# Tuning a minibinder against a Shewanella DUF6950 family protein

The starting design is a 64-residue minibinder that lays its fourth strand alongside a strand of its target, a DUF6950 family protein from Shewanella.

Target sequence: MSLAEFVAQNRATSFSWGEHDCCLLAANWLMANGYDDLAIEFRGHYSSELGAMRAIRRAGFASIAELLEAKLGQATPPLLLRRGAVVLLDTPEGDAVGMYQGSDCFALATYGLVAYPKTNIKMGWNV

Starting design: MVKNVDGYMIRIIPKDGNLDTYITPEENAGNPEAAAVSFLVPADEMTEQEALEVAKKHVAALRQ

In silico complex, binder last:
Amino acid sequence: MSLAEFVAQNRATSFSWGEHDCCLLAANWLMANGYDDLAIEFRGHYSSELGAMRAIRRAGFASIAELLEAKLGQATPPLLLRRGAVVLLDTPEGDAVGMYQGSDCFALATYGLVAYPKTNIKMGWNV
Amino acid sequence: MVKNVDGYMIRIIPKDGNLDTYITPEENAGNPEAAAVSFLVPADEMTEQEALEVAKKHVAALRQ
Repeated sequence: MSLAEFVAQNRATSFSWGEHDCCLLAANWLMANGYDDLAIEFRGHYSSELGAMRAIRRAGFASIAELLEAKLGQATPPLLLRRGAVVLLDTPEGDAVGMYQGSDCFALATYGLVAYPKTNIKMGWNV
Repeated sequence: MVKNVDGYMIRIIPKDGNLDTYITPEENAGNPEAAAVSFLVPADEMTEQEALEVAKKHVAALRQ
């Protein structure tokens, strides 16, 4: 499945902490690419932003960046990122997990799916 | 709706039950594909004024 097809399938799904959020959307994209569910211990176990942060800390991670490094390994050098990479983005709402499309990145915010410029990328992982 | 904020054109277009929102640098306002940030929200979950306020936060972040 292409990233474009994946995004189109998920564009209308409403945001819900613990069911459909930026981290879980990225985990779903990874499963579409043959990964196990890297969010299995989190999915369905929180219902708020605070609950999500508590779940991450309970699992032993201080940040989303640390969680991503633990699940995906060493970040890919930025110049080597390819379409479909998982990215950590700087957004007005804080750090968000998204997917790299080439000229822009998609990440799910509480109000819907947002396209951000690639200059918002903090870290990335080819998958 | 069309509104210029701090060097960006914000367009909020009601379409197919959604508010399609585009934030484009003013120098590229004639090119719809030149949006720096865009998002789509269901029109029954957010008013045009609420979408404008979200767009303004994105403009502030782009100007940093």

Binder Ser38 pairs backbone to backbone with target Ala115. Binder Phe39, Val41, Met46 and Val54 gather around Tyr111 in a target loop, with Phe39 also meeting target Val114. From the binder's first helix, His58 and Ala61 rest against target Pro92, and His58 also contacts target Tyr116 and hydrogen-bonds to Tyr111.

All structures and binding changes here come from computer prediction, not laboratory measurement. Each round makes replacements in the parent, the best binder so far.

## Round 1: L40S and V41S

Problem: Could L40S with V41S weaken the interaction with the target?

Solution: Unlikely; predicted binding is far stronger, and this becomes the parent. On strand 4, Leu40 only grazes the target, whereas Ser40 hydrogen-bonds to target Arg11 and pairs backbones with target Leu113. Ser41 trades valine's packing against target Tyr111 for a hydrogen bond to its backbone. Binder Lys15 and Asn18 also engage Arg11. Small polar side chains seem to suit this stretch, though the serines' contributions cannot be separated.

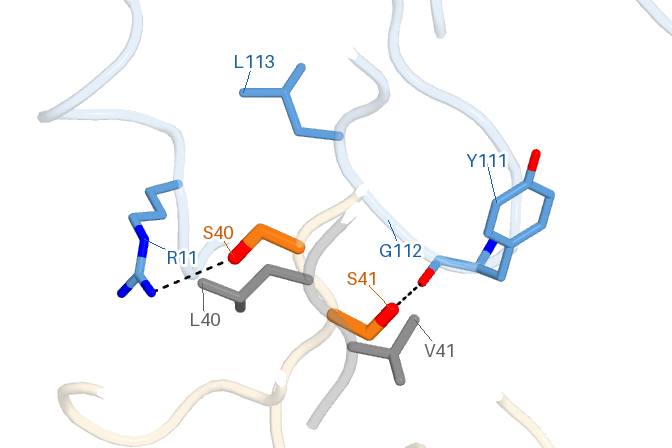
L40S and V41S beside target Arg11, Tyr111 and Leu113, with old side chains gray, new ones orange and target residues blue. Only one of the repeated predictions is pictured each time, with dashes for its possible hydrogen bonds; a bond that most other predictions lack is treated as absent in the text.

## Round 2: D16W

Problem: Weaker or stronger: the binder with D16W?

Solution: Weaker, by prediction, so the parent stays. Aspartate and tryptophan at this binder loop position both merely brush target Arg11, so the contacts do not explain the decline.

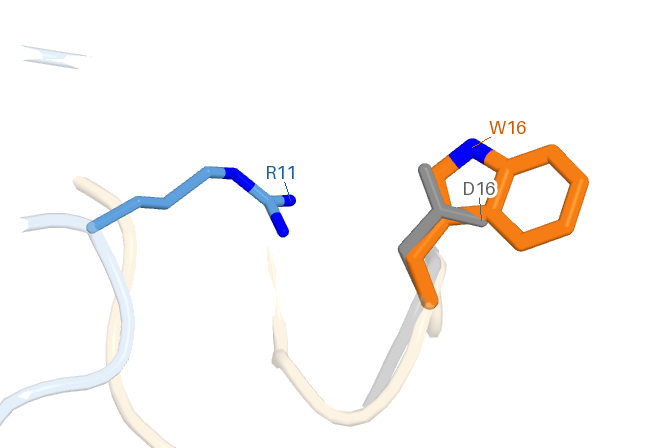
D16W near target Arg11.

## Round 3: N18F

Problem: Does N18F weaken or strengthen this binder's grip?

Solution: It strengthens the modelled grip and is carried forward. On strand 3, Asn18 lies against target Arg11 and hydrogen-bonds to its backbone. Phe18 gives up that bond but covers both Arg11 and target Ala12, while binder Lys15 loses its backbone bond to Arg11. The broader nonpolar contact apparently outweighs the lost hydrogen bonds.

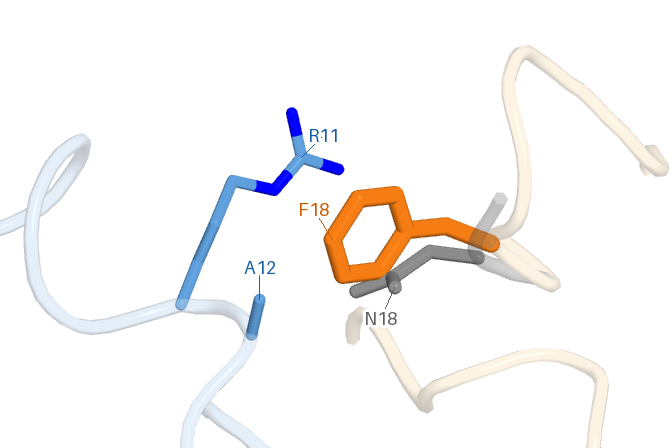
N18F beside target Arg11 and Ala12.

## Round 4: V37F and E45K

Problem: Could V37F with E45K weaken the interaction?

Solution: Yes, predicted binding is far weaker, and the parent stands. Val37 on strand 4 skims the target strand; Phe37 reaches target Pro92 and Tyr116, while binder His58 loses contact with Tyr116. In the binder's loop, Lys45 lacks glutamate's hydrogen bond to target Ser14. Competition for Tyr116, the missing bond or both could be responsible.

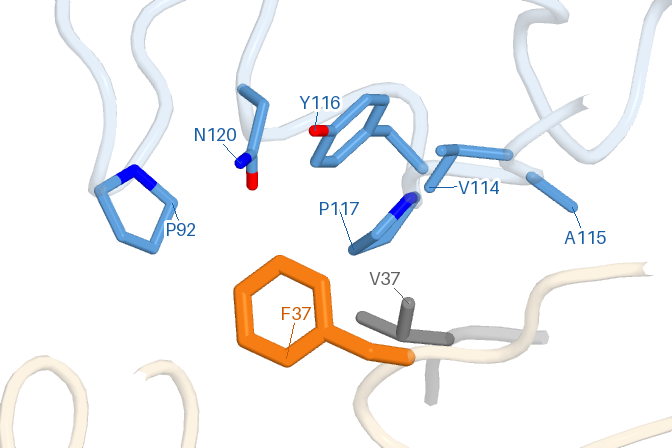
V37F with target Pro92, Val114, Tyr116 and Pro117.

## Round 5: V37L and S40F

Problem: Weaker or stronger: the binder with V37L and S40F?

Solution: Weaker in the prediction, so neither is kept. Leu37 makes fuller contact than valine, settling against target Val114 and Tyr116. Phe40 preserves the backbone pairing but loses serine's hydrogen bond to target Arg11. The parent's salt bridge from binder Asp20 to Arg11 also disappears, suggesting that the added packing cannot repay a disturbed polar network.

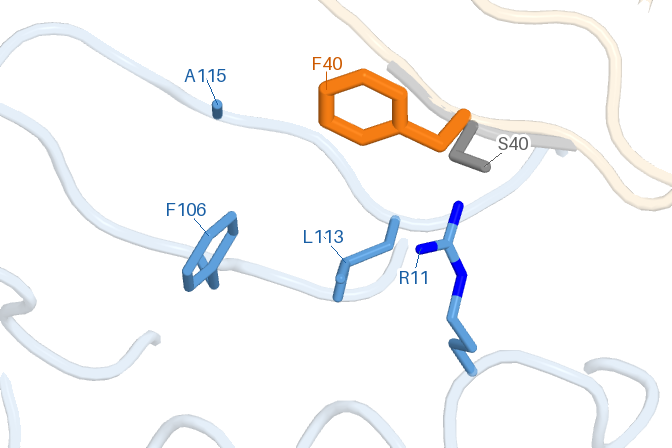
S40F with target Arg11, Phe106, Leu113 and Ala115.

## Round 6: S40M and A61G

Problem: Do S40M and A61G loosen or tighten the grip?

Solution: They greatly loosen the computed grip, and the parent remains. Met40 adds packing against target Leu113, but target Arg11 loses both the serine hydrogen bond and its salt bridge with binder Asp20. Gly61 removes the methyl group that meets target Pro92, and glycine generally destabilizes helices. Either replacement could contribute.

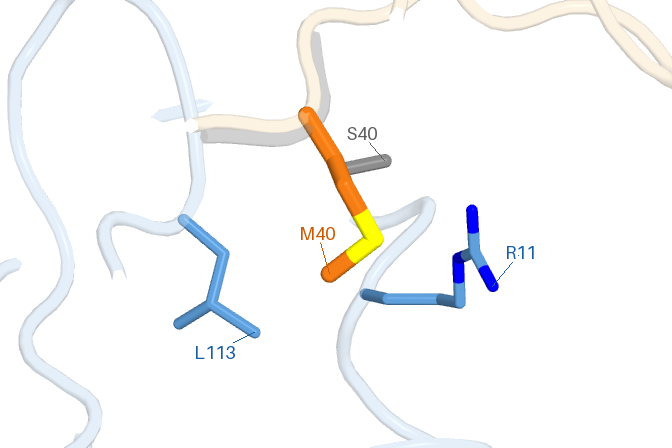
S40M beside target Arg11 and Leu113.

## Round 7: F18E and F39Y

Problem: Could F18E with F39Y weaken the interaction?

Solution: Yes, it is predicted to be far weaker, and both are dropped. The variant cannot be placed reliably on the target, so its contacts are unknown. Glu18 puts a charge where a ring covers target Arg11 and Ala12, and Tyr39 adds a hydroxyl to the ring against target Tyr111 and Val114. Either might spoil nonpolar packing.

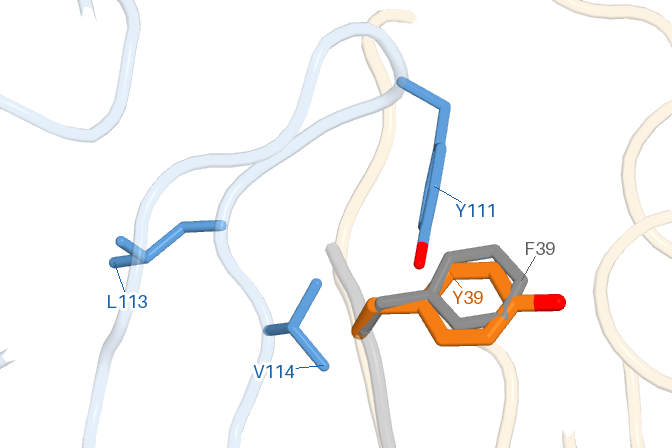
F39Y with target Tyr111, Leu113 and Val114.

## Round 8: D20Y and H58Y

Problem: Weaker or stronger: the binder with D20Y and H58Y?

Solution: Weaker, as modelled, leaving the parent in place. On strand 3, Tyr20 exchanges the salt bridge with target Arg11 for a glancing contact. Tyr58 still lies against target Pro92 and Tyr116 but lacks histidine's hydrogen bond to target Tyr111, and binder Ser41 loses its bond there too. Binder Val37, Pro42 and Leu62 gain packing, apparently too little to replace these polar links.

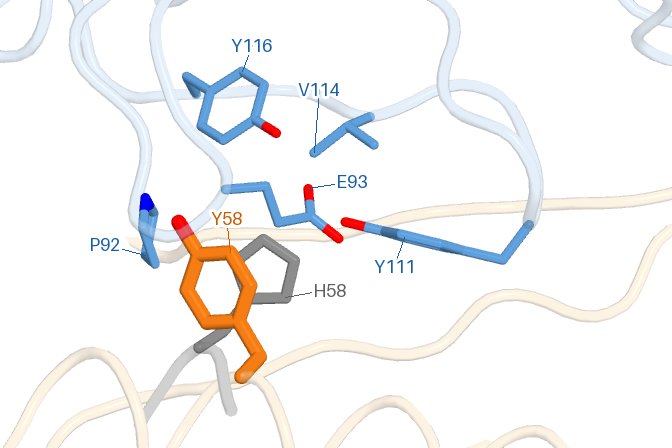
H58Y with target Pro92, Tyr111 and Tyr116.

## Round 9: A61I

Problem: Does A61I weaken or strengthen the hold on the target?

Solution: It weakens the predicted hold, so alanine stays. Both side chains reach target Pro92 from the binder's helix, leaving no clear explanation in the contacts. Isoleucine's bulk or lower preference for helices may matter.

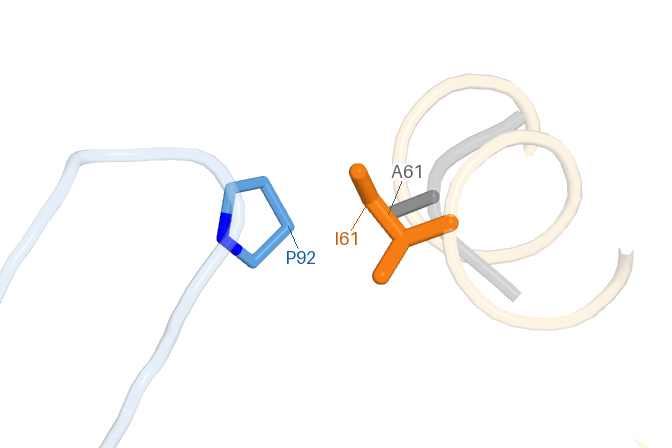
A61I beside target Pro92.

## Round 10: S40E and E45A

Problem: Could S40E with E45A weaken the interaction?

Solution: Yes, weaker binding is expected, and the parent is retained. Glu40 replaces serine's hydrogen bond with packing and a salt bridge to target Arg11, but binder Asp20 loses its own bridge, so the arginine has simply changed partners. Ala45 also gives up the hydrogen bond to target Ser14, plausibly adding to the cost.

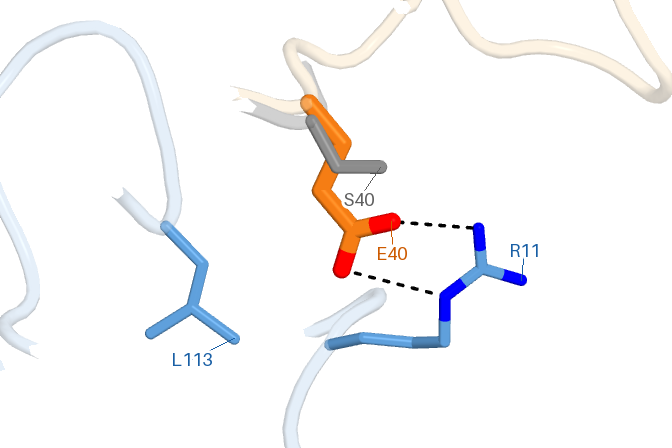
S40E beside target Arg11 and Leu113.

## Round 11: P42W and E45N

Problem: Weaker or stronger: the binder with P42W and E45N?

Solution: Far weaker, by prediction, so neither goes forward. Pro42 on strand 4 hardly reaches the target, whereas Trp42 lies against target Val7, Arg11, Phe106 and Leu113. Asn45 bonds to the Arg11 backbone in place of glutamate's link to target Ser14. The binder now sits differently, so these contacts may come at the expense of a better overall fit.

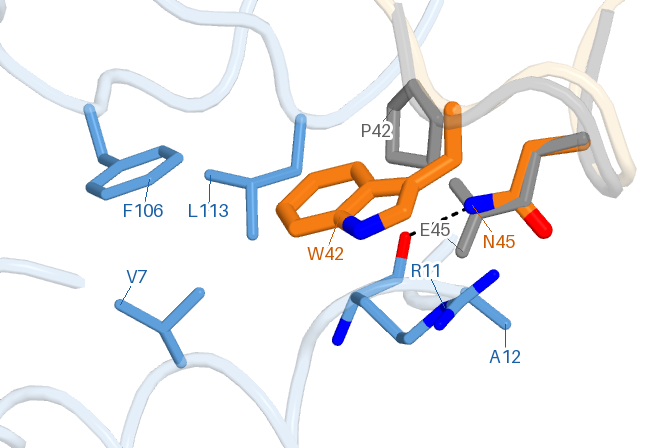
P42W and E45N with target Val7, Arg11, Phe106 and Leu113, the old binder overlaid on the new pose.

## Round 12: P42K and E50R

Problem: Do P42K and E50R loosen or tighten the grip?

Solution: They tighten the computed grip, making this the parent. Where proline only skims the surface, Lys42 rests against target Ala12 and hydrogen-bonds to its backbone and to target Ser14. In the binder's helix, Glu50 has no lasting target contact, and Arg50 just grazes target Tyr111. The new hydrogen bonds offer a plausible explanation, but neither replacement is tested alone.

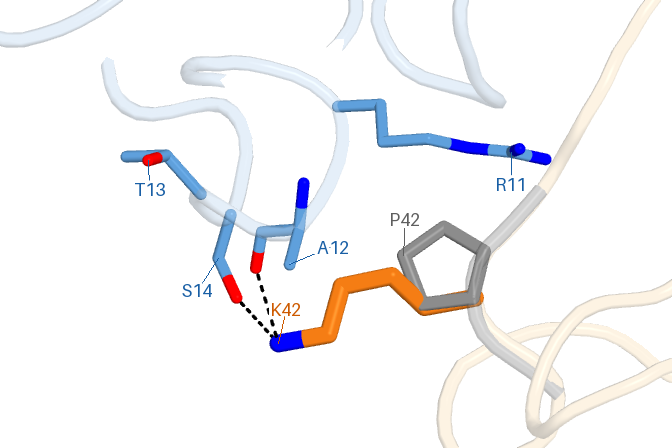
P42K beside target Arg11, Ala12, Thr13 and Ser14.

## Round 13: S40L and K42P

Problem: Could S40L with K42P weaken the interaction?

Solution: Yes, modelled binding weakens, and the parent stays. Leu40 keeps the backbone pairing with target Leu113, but target Arg11 loses the serine hydrogen bond and its bridge to binder Asp20. Pro42, which cannot donate hydrogen bonds, surrenders lysine's contacts with target Ala12 and Ser14. Both losses may count.

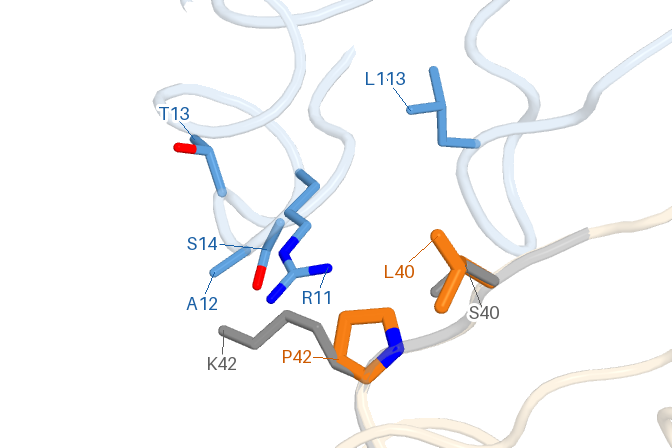
S40L and K42P with target Arg11, Ala12, Ser14 and Leu113.

## Round 14: S40L and S41V

Problem: Weaker or stronger: the binder with S40L and S41V?

Solution: Weaker in the prediction, so the serines remain. Leu40 and Val41 lean against target Arg11 and Tyr111 respectively, where the serines make hydrogen bonds, and binder Asp20 again loses its salt bridge. As in round 1, these positions together seem better served by polar contacts than by hydrophobic bulk.

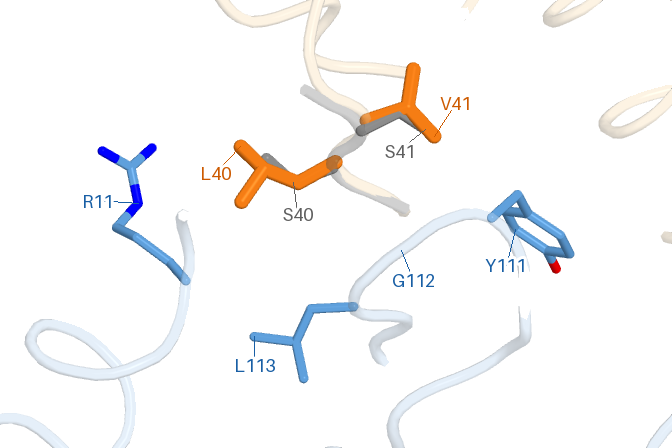
S40L and S41V with target Arg11, Tyr111 and Leu113.

## Round 15: K42S and E45W

Problem: Do K42S and E45W weaken or strengthen the hold?

Solution: They weaken the predicted hold and are set aside. Ser42, probably too short, loses lysine's contacts with target Ala12 and Ser14. Trp45 exchanges glutamate's bond to Ser14 for packing against target Tyr111, and binder Val37 meets target Tyr116. The added packing appears not to compensate for releasing the Ser14 loop.

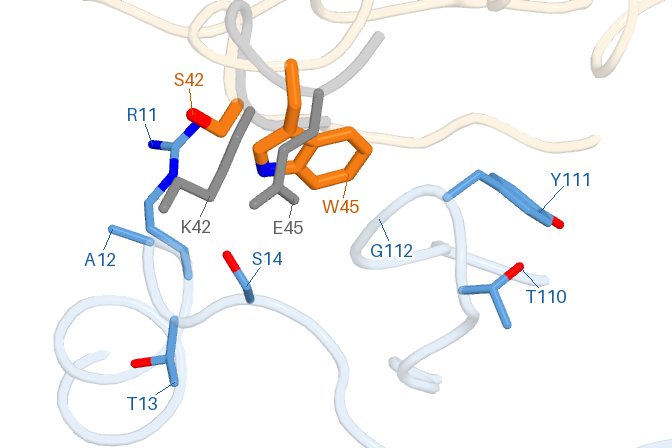
K42S and E45W with target Ala12, Ser14 and Tyr111.

## Round 16: S40R and V54I

Problem: Could S40R with V54I weaken the interaction?

Solution: Yes, computed binding is weaker, and the parent stands. Arg40 loses serine's hydrogen bond and brings a positive charge close to target Arg11, whose salt bridge with binder Asp20 breaks. In the helix, Ile54 contacts target Tyr111 as valine does. Repulsion is a plausible cause, though isoleucine's share is unknown.

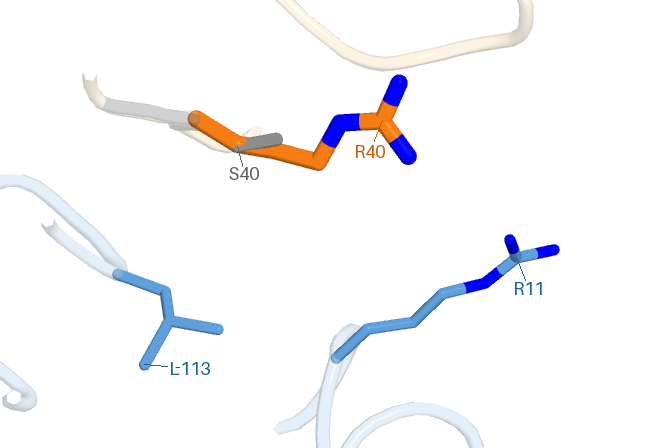
S40R beside target Arg11 and Leu113.

## What this target wants from a binder

The best design comes from round 12 and carries N18F, L40S, V41S, P42K and E50R. Its interface is modelled with confidence, and its predicted binding is far stronger than the starting design's.

Final design: MVKNVDGYMIRIIPKDGFLDTYITPEENAGNPEAAAVSFSSKADEMTEQRALEVAKKHVAALRQ

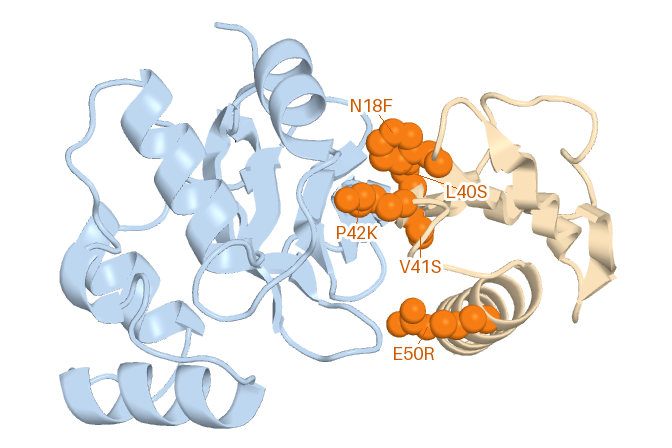
The final complex, with the target pale blue, the binder pale orange and side chains that differ from the start as orange spheres.

The predictions favor a binder strand that pairs through Ser38 and Ser40 with the backbone of target Ala115 and Leu113. Beside it, nonpolar binder residues Phe39, Met46 and Val54 surround target Tyr111, while binder Ser41 and His58 supply hydrogen bonds to that residue. His58 also covers target Pro92 and Tyr116, joined at Pro92 by a small alanine at binder position 61.

Around target Arg11, they favor an aromatic ring at binder position 18, an aspartate at 20 and a small hydrogen-bonding serine at 40. The adjoining target loop, with Ala12 and Ser14, is best met by long polar side chains, binder Lys42 and Glu45.

They disfavor bulk or positive charge at binder position 40, where every replacement of serine comes with loss of the Asp20 salt bridge, although each has a companion replacement. Tryptophan at 16 and isoleucine at 61 are each disfavored alone. Extra packing helps at position 18, but the predictions argue against gaining it at the cost of the polar links made by binder Asp20, Ser40, Ser41, Lys42 and Glu45.